# Mutating a nanobody against a bacterial DUF6883 domain-containing protein

Target sequence: MKLPNPSKTFIDDNKLAGYSLNVNHDEGKHKARVFKSALNLTIDNIEELKQALLEAVKTYEAILDKANSYGQKYIIDFPLTRDNKTAIVHSVWIVRNDENFPRLVTCYLL

Starting nanobody, numbered sequentially rather than by an antibody scheme: EVQLVESGGGLVQPGRSLTLSCAASGFTFSVRIMGWYRQAPGKQRELVAAILNGQPFYADSVKGRFTISRDNAKNSIYLQMNSLRPEDTALYYCARREIRGGEATLVWGQGTQVTVSS

Computed backbone of the complex, before any changes:
């Protein structure tokens, strides 16, 4: 299934810069290192990752994940190619109960 | 415990074909095998092909030459590799997605060696 209102998708830049691409984050650092090793993708390339995530919401089908008291979660796994290297991005989204658009929860490479 | 068992590797001449197979064994009720990765000596493991939400995806280096397919009845996936080149030489792994504690990771088999030499 496709997520609602993909043109209104919200990605918090602090989520990408402060966690997913932050090699110094206690919990996220291993995932940030995989972005660098698999795709040569670091915080200097944050806009490329953001655009790939925005395009993925428009393009790929989502798999239903768990709901919680805040909303319904969804998973989009999609390929990302950079510098002739390809990896699978695992992205988790939420549509909050009182909203009608996707918000990025997290992303990392598989 | 689910184990992934790869087979079909070998030594072949450039331009030839191979078919790799990957089967899940053990207790497999809800496991879905995602696809194929490879690792050449001195290089990082890289994606070759995957089936994501029923759709196949390929690394640029293998598009048009490799085809991934799935047999759900046998809980297996296959990689048809045509027009093999020396740079396809690698240890080939199949992978499944595993979720533990809310985290998704890939779990690998032991791999099957493909060697392409003239």
């Amino acid at each position: 299934m496709k997520l609602p209102n993909p043109s209104k998708t919200f990605i918090d830049d602090n989520k990408l810069a402060g966690y997913s691409l932050n090699v110094n984050h206690d919990e996220g650092k291993h995932k940030a290192r995989v972005f660098k090793s698999a795709l040569n993708l670091t915080i200097d390339n944050i806009e490329e990752l953001k655009q790939a995530l925005l395009e993925a919401v428009k393009t790929y089908e989502a798999i239903l994940d768990k709901a919680n008291s805040y909303g319904q979660k969804y998973i989009i796994d999609f390929p990302l190619t950079r510098d002739n290297k390809t990896a699978i991005v695992h992205s988790v989204w939420i549509v909050r109960n009182d909203e009608n658009f996707p918000r990025l929860v997290t992303c990392y490479l598989l | 415990e689910v184990q992934l068992v790869e087979s079909g590797g070998g030594l072949v001449q450039p331009g030839r074909s191979l078919t790799l197979s990957c089967a899940a064994s053990g207790f497999t009720f809800s496991v879905r095998i995602m696809g194929w990765y490879r690792q050449a000596p001195g290089k990082q493991r890289e994606l070759v092909a995957a089936i994501l939400n029923g759709q196949p995806f390929y690394a640029d280096s293998v598009k048009g030459r490799f085809t991934i397919s799935r047999d759900n009845a046998k809980n297996s996936i296959y990689l048809q590799m045509n027009s093999l080149r020396p740079e396809d030489t690698a240890l080939y792994y199949c992978a499944r997605r595993e979720i533990r504690g809310g985290e998704a990771t890939l779990v690998w088999g032991q791999g099957t060696q493909v060697t392409v030499s003239s």

All the structures and binding effects described here were predicted by a model, not measured in a laboratory.

## Candidate 1: Phe57 to Trp, Arg97 to Lys

In the starting binder, Phe57 in the CDR2 loop rested on target Tyr60 and Pro79, while Arg97 in CDR3 formed a salt bridge with target Asp77. With both mutations in place, the binder was predicted to bind better, and it became the baseline.

Lys97 kept the salt bridge and also reached target Leu110, suggesting that its flexible chain could supply both charge and nonpolar contact. Trp57 lay against target Pro79 and Thr86, and binder Asn53 gained a hydrogen bond to the backbone of target Asp77. Neither mutation was tested alone.

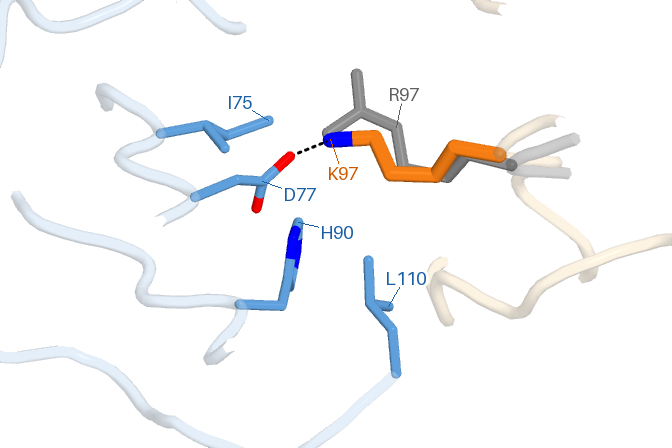
Arg97 to Lys, with the old side chain in gray, the new one in orange, and target Ile75, Asp77, His90 and Leu110 in blue. Here and below, any dashes link polar atoms that lie close in one sampled model; some don't hold up in repeat predictions, and the text doesn't count them.

## Candidate 2: Ser30 to Pro, Leu52 to Ile, Arg100 to Ser

Binder Leu52 in CDR2 touched target Phe78, Pro79 and Ile88, whereas Ser30 in CDR1 and Arg100 in CDR3 had no lasting contacts. Benchmarked against the baseline, this candidate ranked about equally for predicted binding and was not kept.

Ile52 traded target Phe78 for Asp77, and the other mutated residues stayed off the interface. Binder Asn53 lost its hydrogen bond, with no apparent net cost.

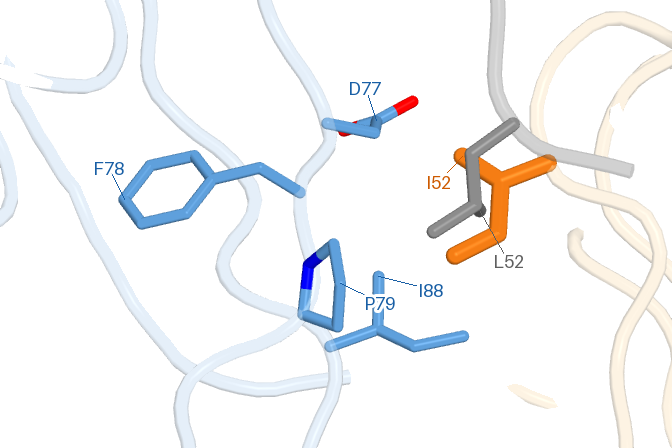
Leu52 to Ile beside target Asp77, Phe78, Pro79 and Ile88.

## Candidate 3: Met34 to Leu, Leu106 to Val

Binder Met34 in CDR1 leaned on target Ile88, and Leu106 in CDR3 on target Leu110. Introduced together, the mutations lowered the predicted affinity, so the baseline stood.

Both new side chains touched target Leu110, leaving position 34 without its Ile88 contact. The shorter residues may have filled this hydrophobic patch less well.

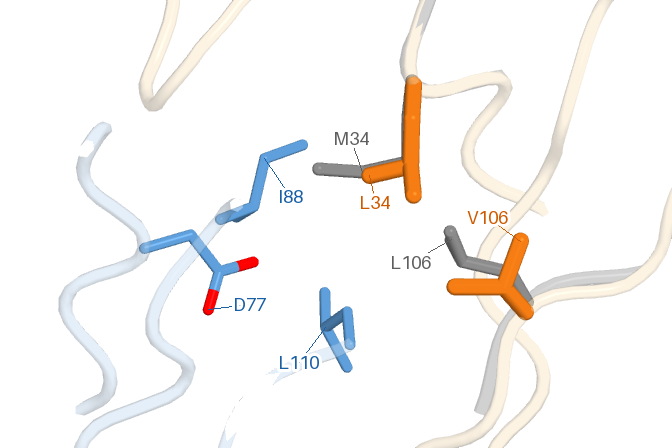
Met34 to Leu and Leu106 to Val near target Asp77, Ile88 and Leu110.

## Candidate 4: Ile33 to Val, Leu52 to Ile

Binder Ile33 in CDR1 had no consistent partner, while Leu52 sat against target Phe78, Pro79 and Ile88. The model reported greatly impaired binding for this pair, and it was dropped.

Val33 met target Ile88 and Leu110, and Ile52 again exchanged Phe78 for Asp77. Elsewhere, binder Lys97 lost its salt bridge, Glu103 left target Tyr108, and Ala104 left target His90. The damage may therefore have come indirectly, through a change in how CDR3 met the target.

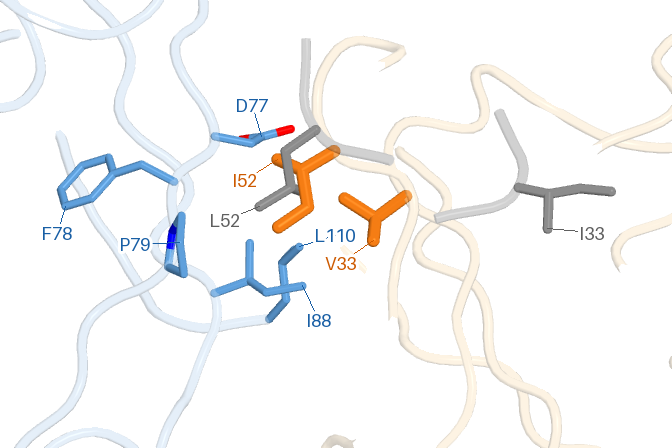
Leu52 to Ile and Ile33 to Val with target Asp77, Phe78, Pro79, Ile88 and Leu110.

## Candidate 5: Ser30 to Pro, Ile33 to Val, Trp57 to Phe

Of these binder residues, only Trp57 steadily engaged the target, at Pro79 and Thr86. In the modelled complex, the candidate bound more favorably than the baseline and replaced it.

The restored Phe57 kept the same partners, so tryptophan's larger ring seemed unnecessary. Val33 now touched target Asp77, and the binder's framework residue Leu47 picked up target Thr86. Pro30 stayed off the interface, although proline can stiffen a loop. The gain could not be assigned to any single mutation.

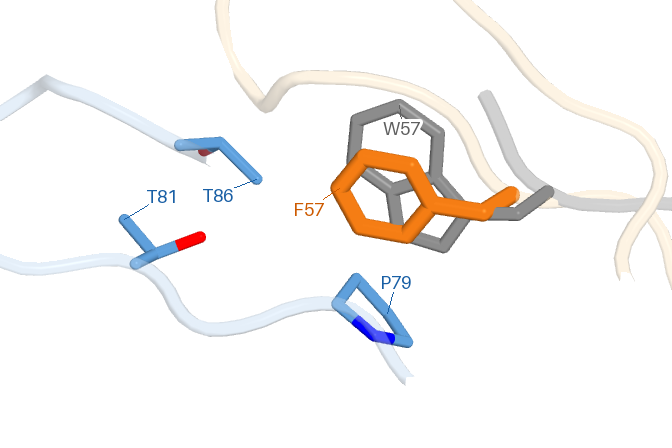
Trp57 to Phe next to target Pro79, Thr81 and Thr86.

## Candidate 6: Gly102 to Ile, Ala104 to Thr, Thr105 to Ser

In the binder's CDR3, Ala104 nestled against target His90 and Tyr108 and made a backbone hydrogen bond to the latter. Gly102 only grazed target Tyr108, as Thr105 did Leu110. With these mutations, the binder was expected to bind far worse, and they were discarded.

The model could not place this binder reliably, leaving no contacts to interpret. Branched side chains at 102 and 104 may have crowded a loop that lay close to the target.

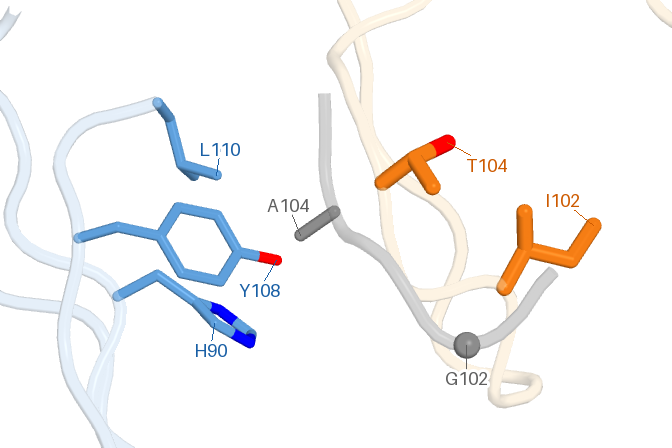
Ala104 to Thr and Gly102 to Ile near target His90, Tyr108 and Leu110.

## Candidate 7: Leu52 to Ile, Thr105 to Tyr

Binder Leu52 still contacted target Phe78, Pro79 and Ile88, and Thr105 skimmed target Leu110. Set against the baseline, this candidate ranked higher for predicted binding and was carried forward.

Ile52 gained target Asp77, this time keeping Phe78 and Ile88 and releasing Pro79. Tyr105 remained at the margin, so the contacts did not clearly explain the gain. Val33 and Ile52 had fared badly together in candidate 4, where positions 30, 57 and 105 differed, which suggests that their value depended on the surrounding sequence.

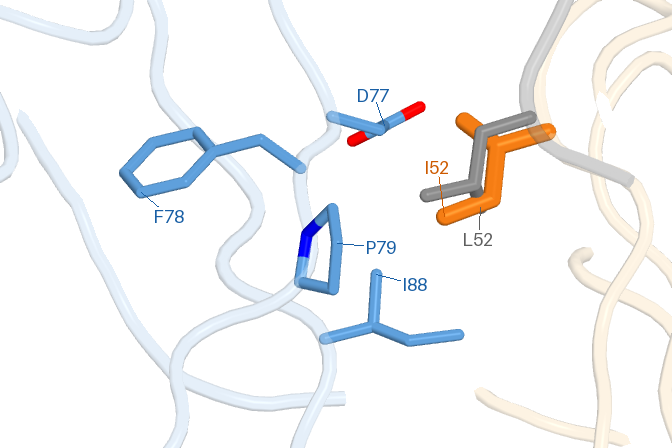
Leu52 to Ile among target Asp77, Phe78, Pro79 and Ile88.

## Candidate 8: Lys97 to Arg, Ala104 to Ile

Binder Lys97 paired with target Asp77 and touched Leu110, while Ala104 lay against target His90 and Tyr108. These mutations severely compromised the computed affinity and were not adopted.

Arg97 held the salt bridge but lost Leu110. Ile104 kept His90 and the backbone hydrogen bond, but no longer packed against Tyr108. Preserving the polar links was apparently insufficient when the fit around them changed.

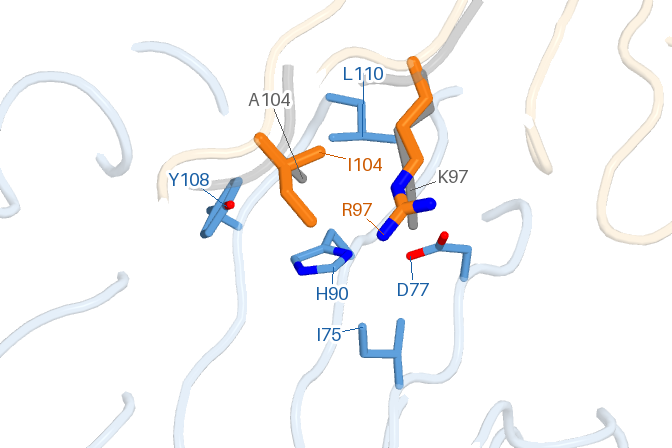
Lys97 to Arg and Ala104 to Ile with target Asp77, His90, Tyr108 and Leu110.

## Candidate 9: Arg32 to Tyr, Val33 to Ile

In the binder's CDR1, Arg32 rested on target Ile63 and Val33 on target Asp77. The model indicated impaired binding, leaving the baseline unchanged.

Both positions actually gained contacts: Tyr32 hydrogen-bonded to target Asp77, and Ile33 reached target Ile88. However, binder Ile52 lost target Phe78. That loss, or the removal of a positive charge near Asp77, may have outweighed the additions.

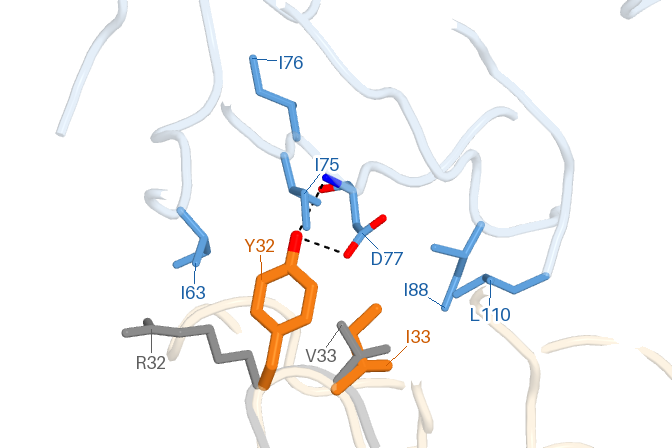
Val33 to Ile and Arg32 to Tyr beside target Ile63, Asp77 and Ile88.

## Candidate 10: Asn53 to Asp, Leu106 to Pro

Binder Asn53 in CDR2 touched target Ile63, and Leu106 touched target Leu110. In the computed complex, this candidate bound far less favorably than the baseline and was set aside.

Both contacts survived, and binder Arg32 even gained a salt bridge to target Asp77. But Asp53 put a negative charge close to that same aspartate. Repulsion was one plausible cause, and backbone strain from Pro106 another.

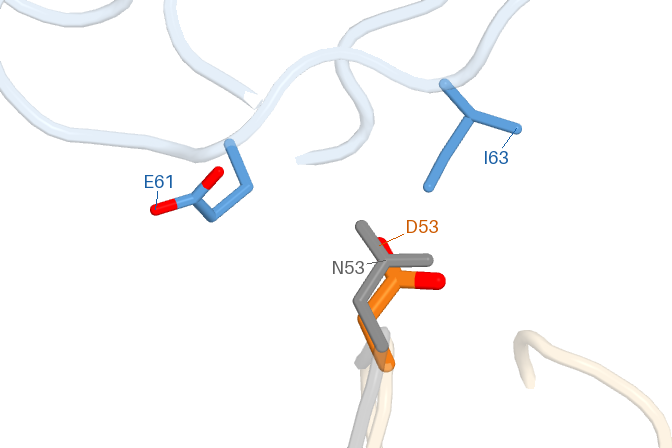
Asn53 to Asp near target Glu61 and Ile63.

## Candidate 11: Ala50 to Ser, Phe57 to Ile

In the binder's CDR2, Ala50 just brushed target Ile88, and Phe57 covered target Pro79. With both replaced, the binder was predicted to bind about as well as before, and the baseline stayed.

Ser50 remained peripheral, and Ile57 still met Pro79. That proline seemed to suit a hydrophobic partner, whether aromatic or not.

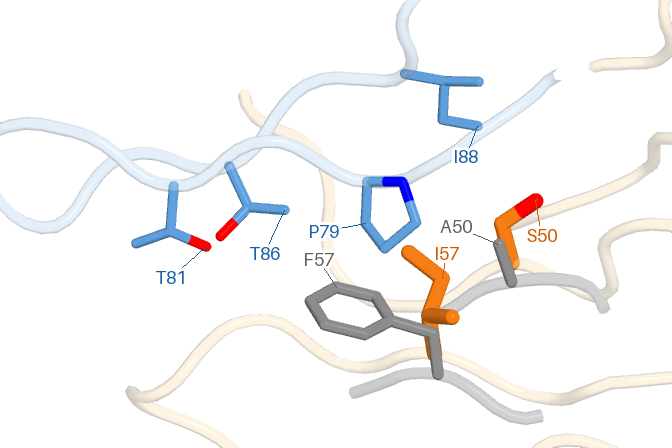
Phe57 to Ile and Ala50 to Ser with target Pro79, Thr81, Thr86 and Ile88.

## Candidate 12: Ile52 to Pro, Lys97 to Trp, Ala104 to Val

Binder Ile52 engaged target Asp77, Phe78 and Ile88; Lys97 engaged Asp77 and Leu110; and Ala104 engaged His90 and Tyr108. Compared with the baseline, this candidate ranked far lower for predicted binding and was rejected.

No dependable binding arrangement emerged. Tryptophan cannot form the salt bridge, proline could have distorted CDR2, and valine added bulk at 104, so any of them might have contributed.

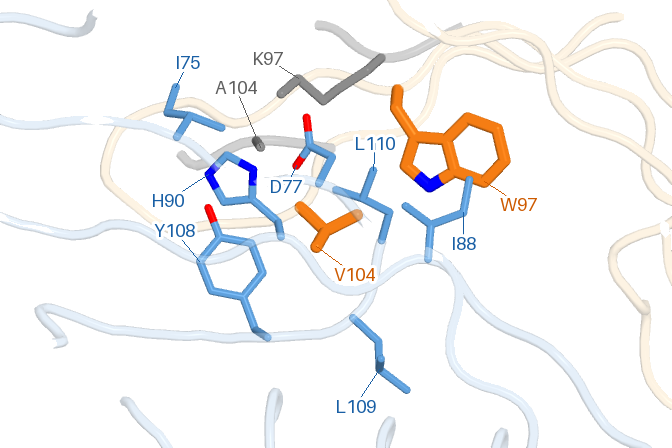
Lys97 to Trp and Ala104 to Val, overlaid on the baseline's pose, with target Asp77, His90, Tyr108 and Leu110.

## Candidate 13: Lys97 to Phe, Ala104 to Ile

Binder Lys97 offered a positive charge to target Asp77, and Ala104 fitted against target His90 and Tyr108. Once introduced, the mutations sharply reduced the expected affinity, so neither was kept.

Phe97 touched target Leu110 without a salt bridge, and Ile104 swapped Tyr108 for Leu110, losing the backbone hydrogen bond. Binder Glu103 parted from target Lys31, and Leu106 from target Leu110. Binder Arg32 paired with Asp77 instead, but apparently could not offset the disruption across CDR3.

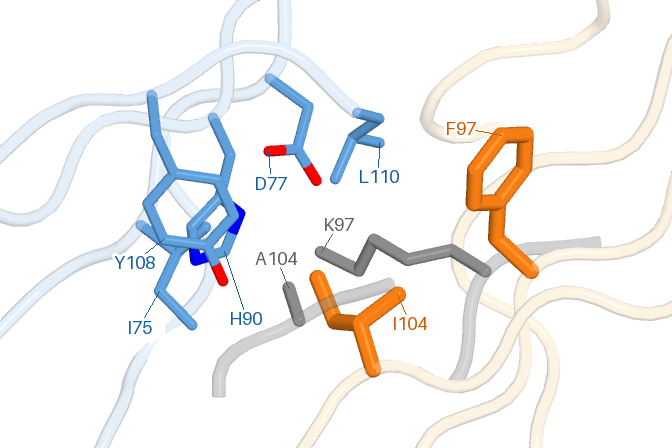
Ala104 to Ile and Lys97 to Phe among target Ile75, Asp77, His90, Tyr108 and Leu110.

## Candidate 14: Ile52 to Val, Leu106 to Arg

Binder Ile52 lay against target Asp77, Phe78 and Ile88, and Leu106 against target Leu110. The model's verdict was much weaker binding, and the baseline held.

The predicted complex was too uncertain to inspect. On chemical grounds, valine might have left a gap, while arginine would have brought a charge to a nonpolar contact.

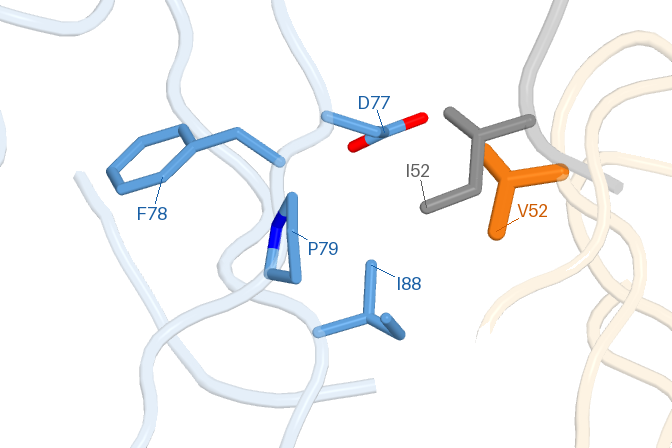
Ile52 to Val beside target Asp77, Phe78, Pro79 and Ile88.

## Candidate 15: Lys97 to Arg, Leu106 to Tyr

Binder Lys97 and Leu106 shared target Leu110, with the lysine also bridging to target Asp77. Modelled with the target, this candidate bound far less favorably than the baseline and was dropped.

Arg97 retained the salt bridge, and both new residues touched Leu110, so the contacts did not explain the result. Crowding by the larger side chains was one possibility.

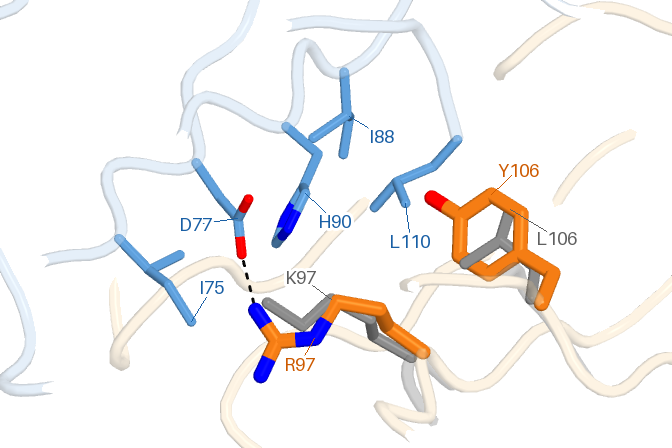
Lys97 to Arg and Leu106 to Tyr near target Asp77, Ile88 and Leu110.

## Candidate 16: Val33 to Met, Lys97 to Met, Glu103 to Val

Binder Val33 touched target Asp77, while Lys97 and Glu103 formed salt bridges with target Asp77 and Lys31, respectively. With these mutations in place, the binder was predicted to bind worse, and they were not retained.

Met97 lay against target Asp77 and Leu110, but Met33 and Val103 made only glancing contact with target Ile88 and Tyr108, respectively. Binder Ile52 also lost target Phe78. Removing the charge pairs probably contributed to the decline.

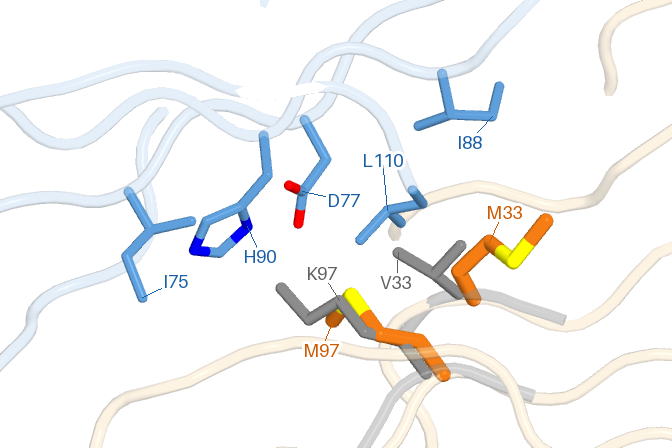
Lys97 to Met and Val33 to Met with target Asp77, Ile88 and Leu110.

## What the predictions favor against this target

Candidate 7 was the best design, with far better predicted binding than the start. It carried Ser30 to Pro, Ile33 to Val, Leu52 to Ile, Arg97 to Lys and Thr105 to Tyr, and its interface was modelled with confidence.

Final sequence: EVQLVESGGGLVQPGRSLTLSCAASGFTFPVRVMGWYRQAPGKQRELVAAIINGQPFYADSVKGRFTISRDNAKNSIYLQMNSLRPEDTALYYCARKEIRGGEAYLVWGQGTQVTVSS

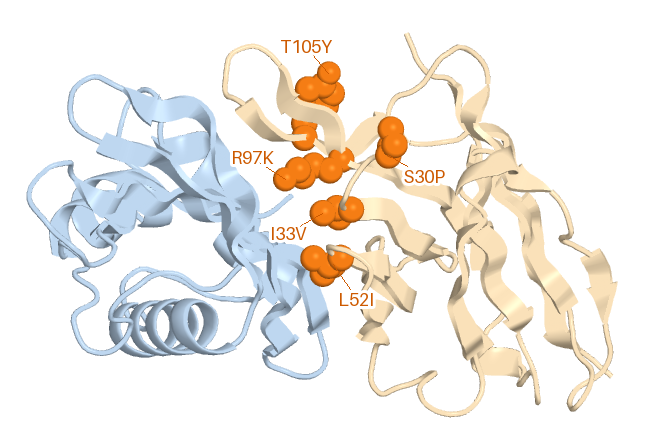
The whole final complex, with the target in pale blue, the binder in pale orange and the side chains that differ from the start as orange spheres.

In the binder's CDR3, the predictions favored complementary charges and a close fit. Lys97 paired with target Asp77 while touching Leu110, and Glu103 paired with target Lys31. A small Ala104 sat against target His90 and Tyr108 with a backbone hydrogen bond, and a nonpolar Leu106 covered target Leu110.

The remaining interface favored mostly hydrophobic packing: binder Val33 on target Asp77, Leu47 on Thr86 and Ile88, Ile52 on Asp77, Phe78 and Ile88, and Phe or Ile at 57 on Pro79. Binder Arg32 and Asn53 met target Ile63 without bringing negative charge near Asp77.

The predictions argued against enlarging Ala104, replacing Lys97 or Leu106, and placing an acid at binder position 53. Each of those changes was made alongside others, so they are warning signs whose individual costs remain unknown.